# Side-chain replacements in a minibinder against a C_GCAxxG_C_C family protein

The target is a C_GCAxxG_C_C family protein from the Cyanobacteriota/Melainabacteria group.

Target sequence: MHHQKAKNIFLGRDGEIRGNCAEAVLRAFKDTMGVEENLLALAKGHGGGRAPEGYCGAYYVAKLLIEKYCCLEKTQEFEQYFKELASSLKCNEIRQARKLSCVGCVEKAAEFIATARTNKMRAQLPNLS

Starting binder: VKKEIMEIMDEAMKMIMKMLGAGKSEKKIKKALKKYLKKNFKALAKKYPKEKKKIKRNLKAFNKWVDRMVHSMLN

None of these binders has been made or assayed, so every structure and binding effect is a prediction.

## Asn58→Gly

Asn58→Gly, in binder helix 3, is predicted to leave binding about the same. The asparagine hydrogen-bonds to the backbone of target Ser129, while glycine only grazes target Leu128, and helix 1 loses some packing against target Leu125 and Leu128. These contacts seem to contribute little. The starting design remains the reference, the best so far, from which the next mutant is made.

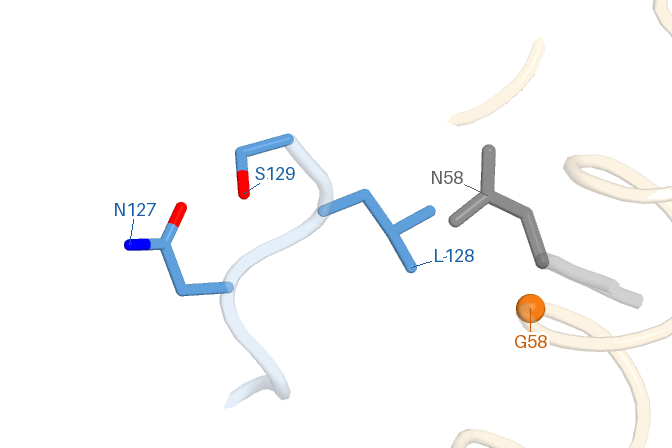
Asn58→Gly beside target Asn127, Leu128 and Ser129, with the old residue gray, the new one orange and the target blue. Only one of the repeated predictions is pictured each time, with dashes for its possible hydrogen bonds; a bond that most other predictions lack is treated as absent in the text.

## Trp65→Phe

Trp65→Phe, also in helix 3, is predicted to weaken binding. Tryptophan rests against target Met121, Leu125 and Pro126 and hydrogen-bonds to the backbone of target Gln124. The mutant cannot be placed reliably, so we can only infer that a smaller ring without a hydrogen-bond donor fits less well. Trp65 stays.

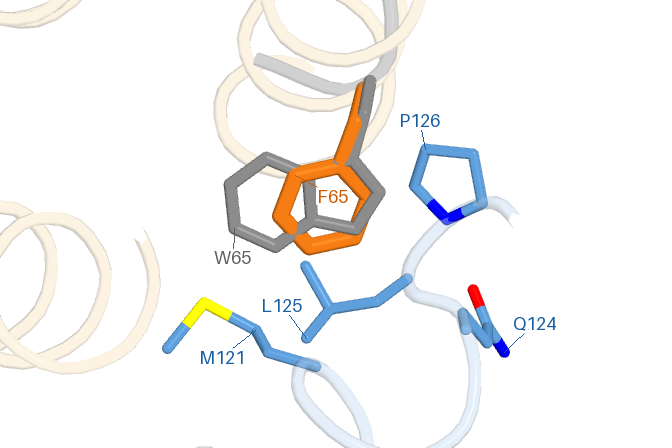
Trp65→Phe laid onto the reference pose, with target Met121, Gln124, Leu125 and Pro126.

## Arg68→Met

Predicted binding hardly moves with Arg68→Met. Either side chain at this helix 3 position merely brushes target Gln124, which may be why removing the charge matters so little. The reference stands.

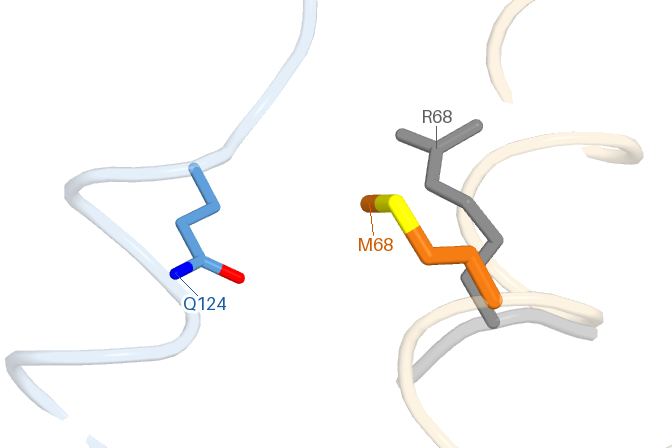
Arg68→Met next to target Gln124.

## Met13→Ile

Met13→Ile, in binder helix 1, is predicted to strengthen binding. Both residues contact target Met121 and Arg122, but isoleucine trades target Leu125 for Thr118, and binder Met17 now reaches target Arg117. The shorter, branched side chain probably sits more snugly against this target helix. This mutant becomes the reference.

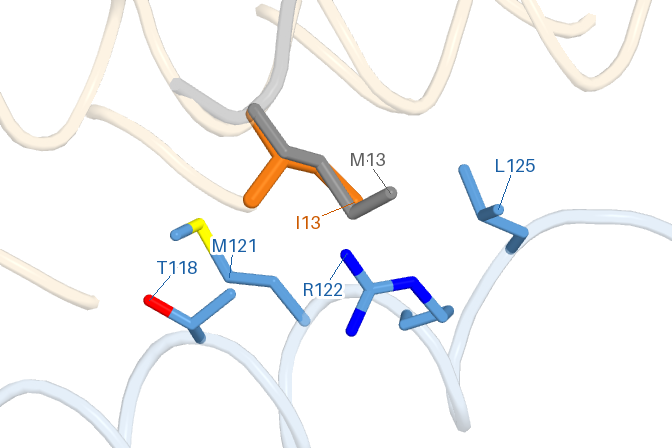
Met13→Ile among target Thr118, Met121, Arg122 and Leu125.

## Asn58→Asp

Asn58→Asp is predicted to have little effect on binding. Aspartate keeps the bond to the backbone of target Ser129, adds another to that residue, and lies against both it and target Leu128. Extra contacts at a possibly mobile chain end may be worth little. The replacement is not adopted here.

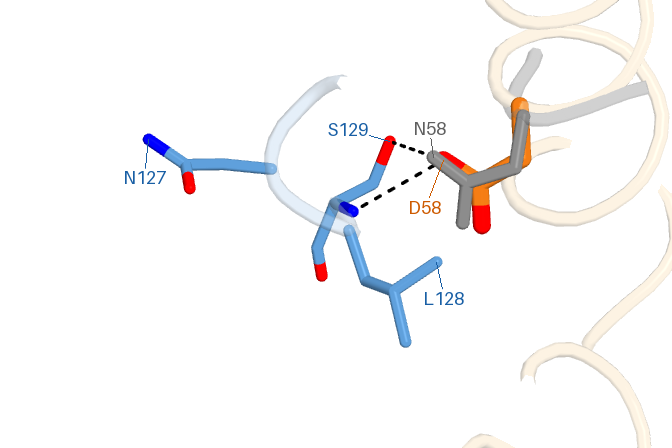
Asn58→Asp near target Asn127, Leu128 and Ser129.

## Met17→Trp

Met17→Trp, in helix 1, is predicted to diminish binding. Methionine fits against target Ala114, Arg117 and Met121. Tryptophan keeps only Arg117 of these, reaching target His2 and Thr32 and hydrogen-bonding to target Thr118. Meanwhile, binder Met73 loses its backbone bond to target Arg117, and binder Leu74 leaves target Thr32. The bulky ring seems to displace the binder's tail, and Met17 is retained.

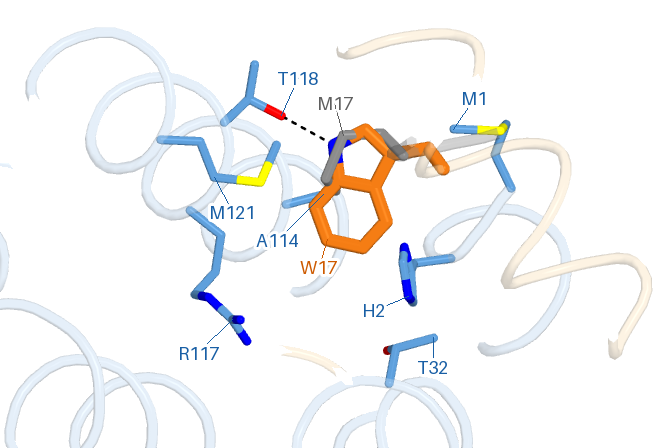
Met17→Trp with target His2, Thr32, Ala114, Arg117, Thr118 and Met121.

## Ile16→Leu + Leu20→Ile + Ala22→Leu

Together, Ile16→Leu + Leu20→Ile + Ala22→Leu are predicted to weaken binding. In the reference's helix 1, Ile16 touches target Met121, Leu20 touches target Thr32, and Ala22 has no consistent partner. Altered branching could spoil the fit, but the mutant has no dependable bound structure, and no single replacement can be blamed. None is kept.

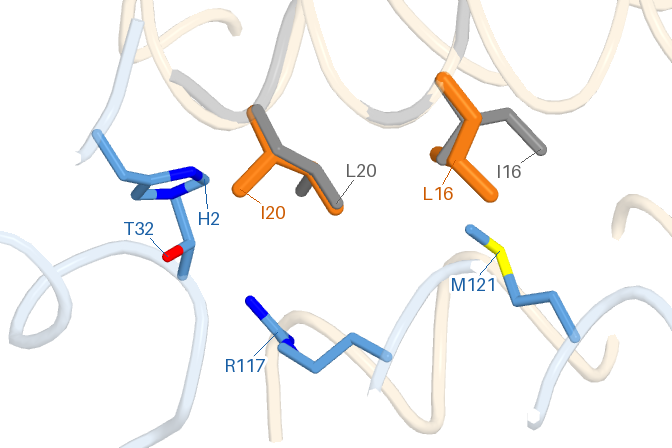
Ile16→Leu and Leu20→Ile laid onto the reference pose, with target His2, Thr32, Arg117 and Met121.

## Trp65→Leu

Trp65→Leu is predicted to diminish binding, and the reference is unchanged. The mutant's placement is uncertain. Leucine is hydrophobic, but it presumably cannot cover target Met121, Leu125 and Pro126 as the indole does, and its side chain cannot bond to the target backbone.

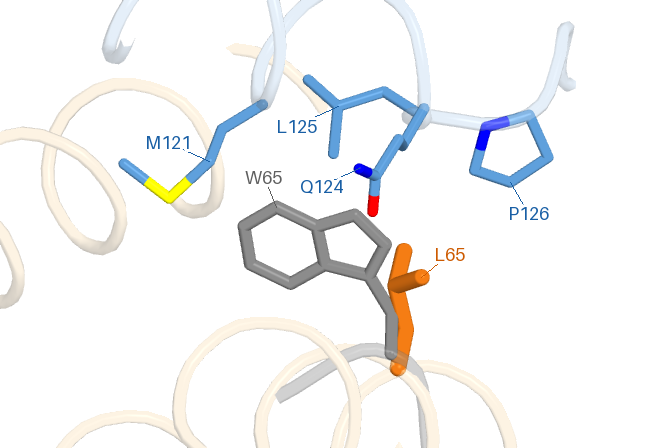
Trp65→Leu beside target Met121, Gln124, Leu125 and Pro126.

## Asn58→His

With Asn58→His, predicted binding stays roughly level. Histidine leans on target Leu128 instead of bonding to target Ser129. Binder Lys54 also loses contact with that serine, as does binder Leu74 with target Thr32. Position 58 again looks tolerant, and the reference holds.

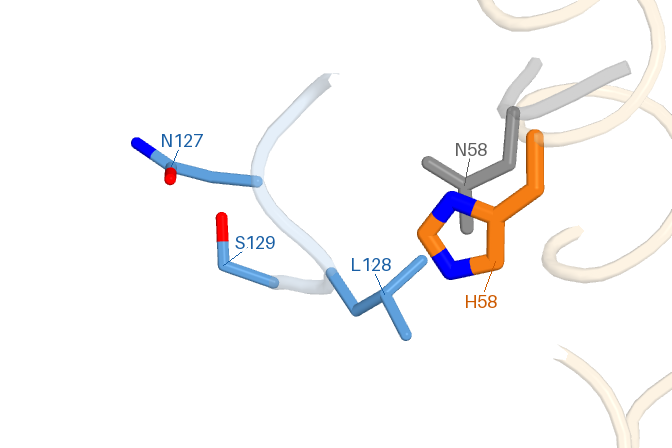
Asn58→His alongside target Asn127, Leu128 and Ser129.

## Ala22→Leu

Ala22→Leu alone is predicted to make no real difference to binding and is not kept. Neither residue steadily contacts the target. This suggests that the earlier triple replacement suffers from its change at binder position 16, position 20 or both.

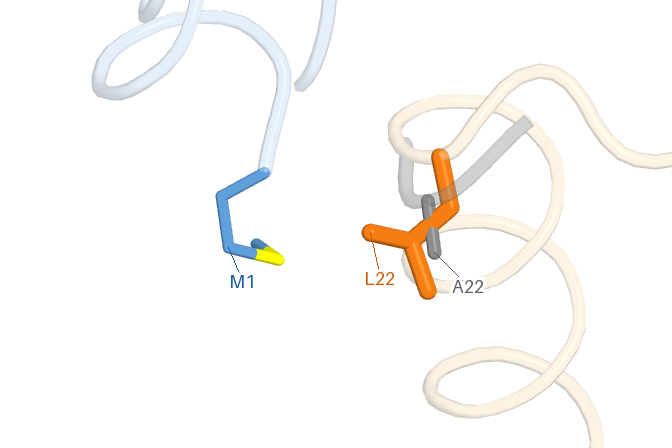
Ala22→Leu shown with target Met1.

## Gly21→Ser

Gly21→Ser, in helix 1, is predicted to boost binding. Glycine only skims target His2 and Thr32, whereas serine nestles against target Met1 and His2 and hydrogen-bonds to the Met1 backbone. A small hydroxyl-bearing side chain appears well suited to engaging the target's N-terminus. This is the new reference.

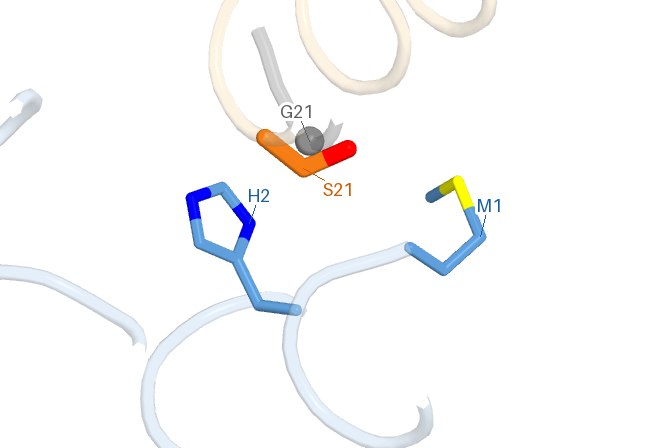
Gly21→Ser next to target Met1 and His2.

## Asp10→Glu

Asp10→Glu, in helix 1, is predicted to leave binding essentially unchanged. The salt bridge to target Arg122 survives, with added packing. Binder Trp65 gains a bond to the backbone of target Met121, while binder Asn58 loses one to target Ser129. Either acid apparently serves, and Asp10 stays.

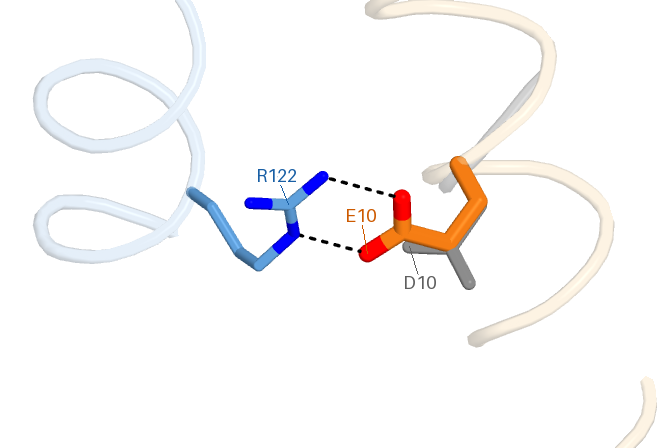
Asp10→Glu beside target Arg122.

## Leu20→His + Ser21→His + Trp65→Tyr

Leu20→His + Ser21→His + Trp65→Tyr is predicted to weaken binding greatly and is discarded. The original residues engage, respectively, target Thr32, the target's N-terminus and the patch around target Leu125. Histidines may be too bulky or polar for the helix 1 sites, but without a trustworthy model of the complex, the cause remains unresolved.

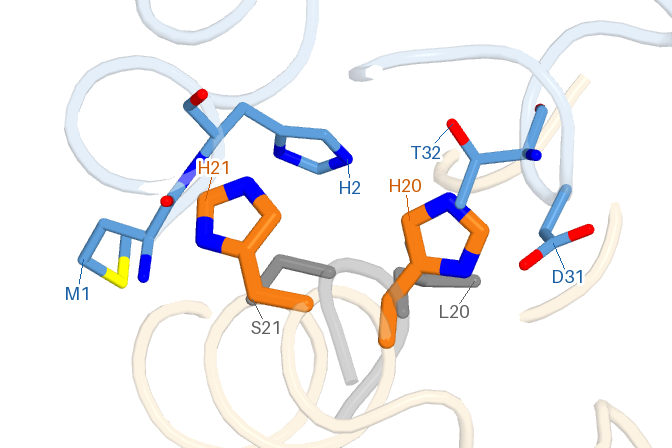
Leu20→His and Ser21→His laid onto the reference pose, with target Met1, His2, Asp31 and Thr32.

## Lys18→Glu + Asn58→Asp + Met73→Lys

The combination Lys18→Glu + Asn58→Asp + Met73→Lys is predicted to strengthen binding. In helix 1, Glu18 makes fuller contact with target Met1 than lysine does, while binder Asp58 matches the contacts asparagine has in this reference. In the binder's tail loop, position 73 gives up target Arg117 and Met121 for target Asp31, whose negative charge may suit lysine.

Elsewhere, binder Met17 reaches target His2, the backbone of binder Ser21 bonds to target Lys5, and binder Trp65 bonds to the backbone of target Met121. Binder Arg57 loses its bond to the backbone of target Ser129. No single replacement can take the credit, and all three enter the reference.

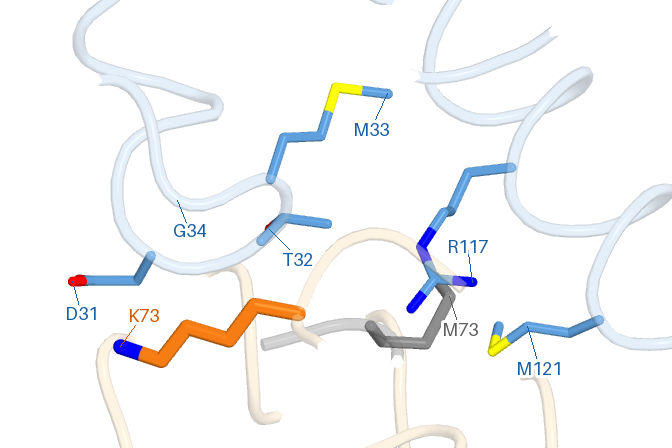
Met73→Lys with target Asp31, Thr32, Met33, Arg117 and Met121.

## Trp65→Tyr

On its own, Trp65→Tyr is predicted to keep binding about where it is. Tyrosine preserves the bond to the backbone of target Met121 and the contacts with target Leu125 and Pro126, shifting its other packing from Met121 to target Gln124. Binder Ile13 gains target Leu125, while binder Met69 loses a backbone bond to target Arg117.

Since phenylalanine and leucine fare worse, albeit in earlier references, this site probably prefers an aromatic ring carrying a donor. The result also casts suspicion on the histidines in the earlier tyrosine-containing mutant. Trp65 remains.

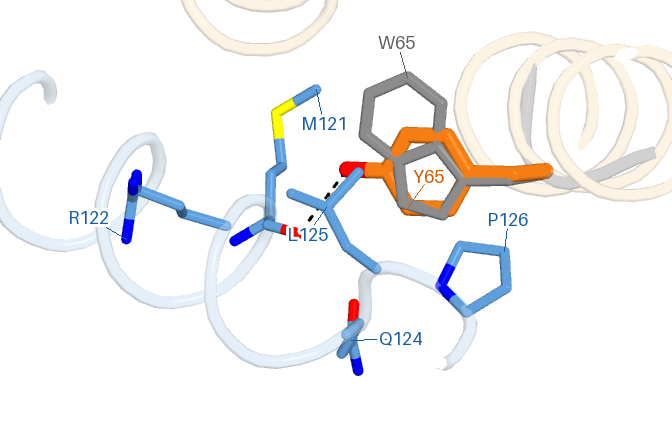
Trp65→Tyr among target Met121, Gln124, Leu125 and Pro126.

## Asn75→Phe

Asn75→Phe, at the binder's C-terminus, is predicted to boost binding. Asparagine scarcely reaches target Tyr69. Phenylalanine settles among target Met33, Ile66, Tyr69, Cys70, Ile113, Ala116 and Arg117, and its backbone hydrogen-bonds to that of Tyr69. Binder Lys73 also meets this tyrosine, and the backbone of binder Ser72 bonds to target Arg117. Burying a ring in this largely hydrophobic pocket likely anchors the tail. Phe75 is carried forward.

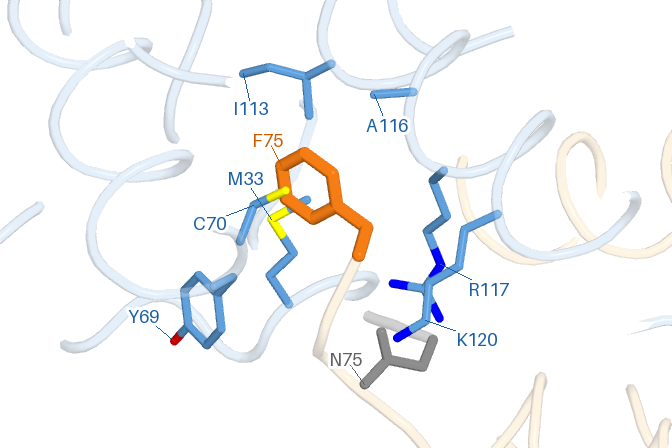
Asn75→Phe with the previous binder laid onto the new pose, showing target Met33, Tyr69, Cys70, Ile113, Ala116 and Arg117.

## Leu20→Ile

Leu20→Ile is predicted to diminish binding sharply. Isoleucine still touches target Thr32 and adds target His2, but leucine's backbone bond to Thr32 is gone. The tail rearranges too: binder Leu74 picks up target Met33 and Ile113, and binder Lys73 bonds through its backbone to target Arg117. Binder Phe75 loses target Met33, Arg117 and its bond to Tyr69. Branching close to the backbone may shift helix 1 enough to unseat that anchor. Leu20 stays.

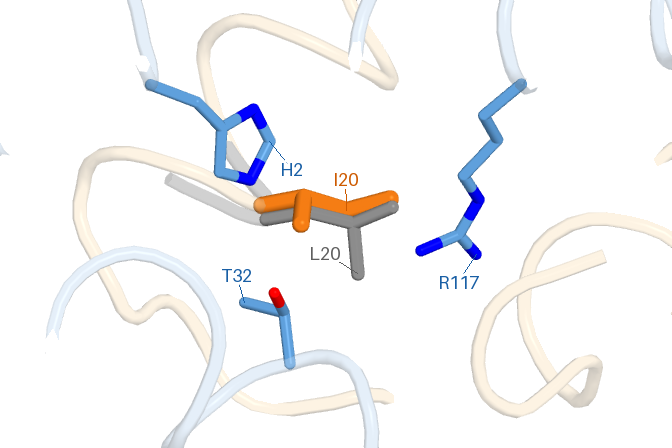
Leu20→Ile near target His2, Thr32 and Arg117.

## Leu74→Ile

Little change in binding is predicted for Leu74→Ile. This tail position exchanges contact with target Tyr69 for a backbone hydrogen bond to target Lys120, apparently an even trade. The reference keeps leucine.

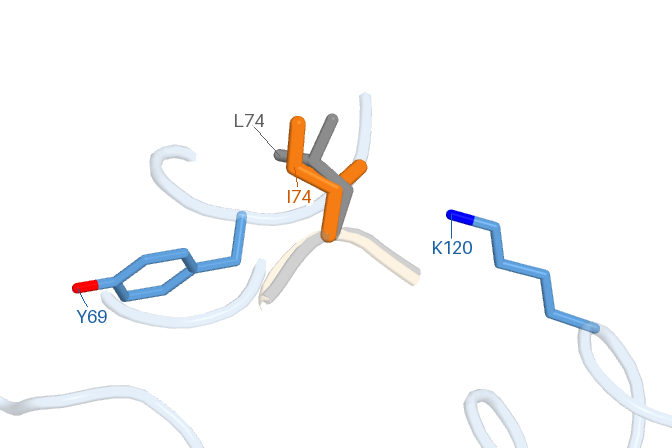
Leu74→Ile beside target Tyr69 and Lys120.

## What this target wants from a binder

The best design carries Met13→Ile + Lys18→Glu + Gly21→Ser + Asn58→Asp + Met73→Lys + Asn75→Phe. It is predicted to bind far better than the starting design, with a confidently modelled interface.

Final binder: VKKEIMEIMDEAIKMIMEMLSAGKSEKKIKKALKKYLKKNFKALAKKYPKEKKKIKRDLKAFNKWVDRMVHSKLF

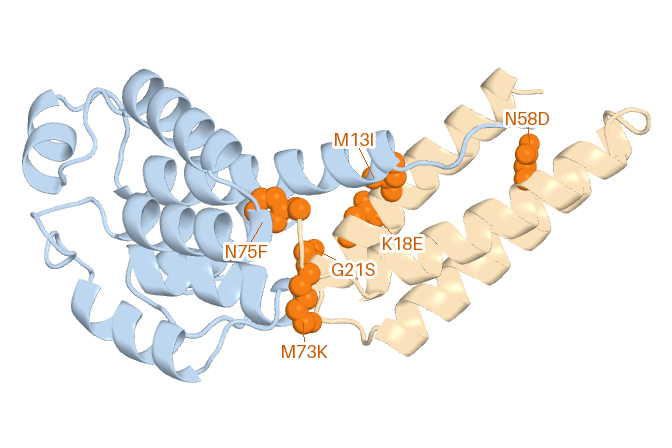
The final complex, with the target pale blue, the binder pale orange and side chains that differ from the start as orange spheres.

The predictions favor a hydrophobic face around target Met121, Leu125 and Pro126, built from binder Met9, Ile13, Ile16, Met17, Phe62, Trp65 and Met69. Within it, they prefer compact isoleucine at 13, flexible methionine at 17 and an aromatic hydrogen-bond donor at 65. Beyond that face, they favor leucine at 20 against target Thr32, serine at 21 by the target's N-terminus, and phenylalanine at 75 in the pocket lined by target Met33, Tyr69 and Ile113.

Either acid at binder position 10 pairs with target Arg122. Binder Glu18, Asp58 and Lys73 are supported only as a set, and the single replacements at 22, 58, 68 and 74 make little difference. The predictions argue against tryptophan at 17, phenylalanine or leucine at 65, and even the seemingly conservative isoleucine at 20.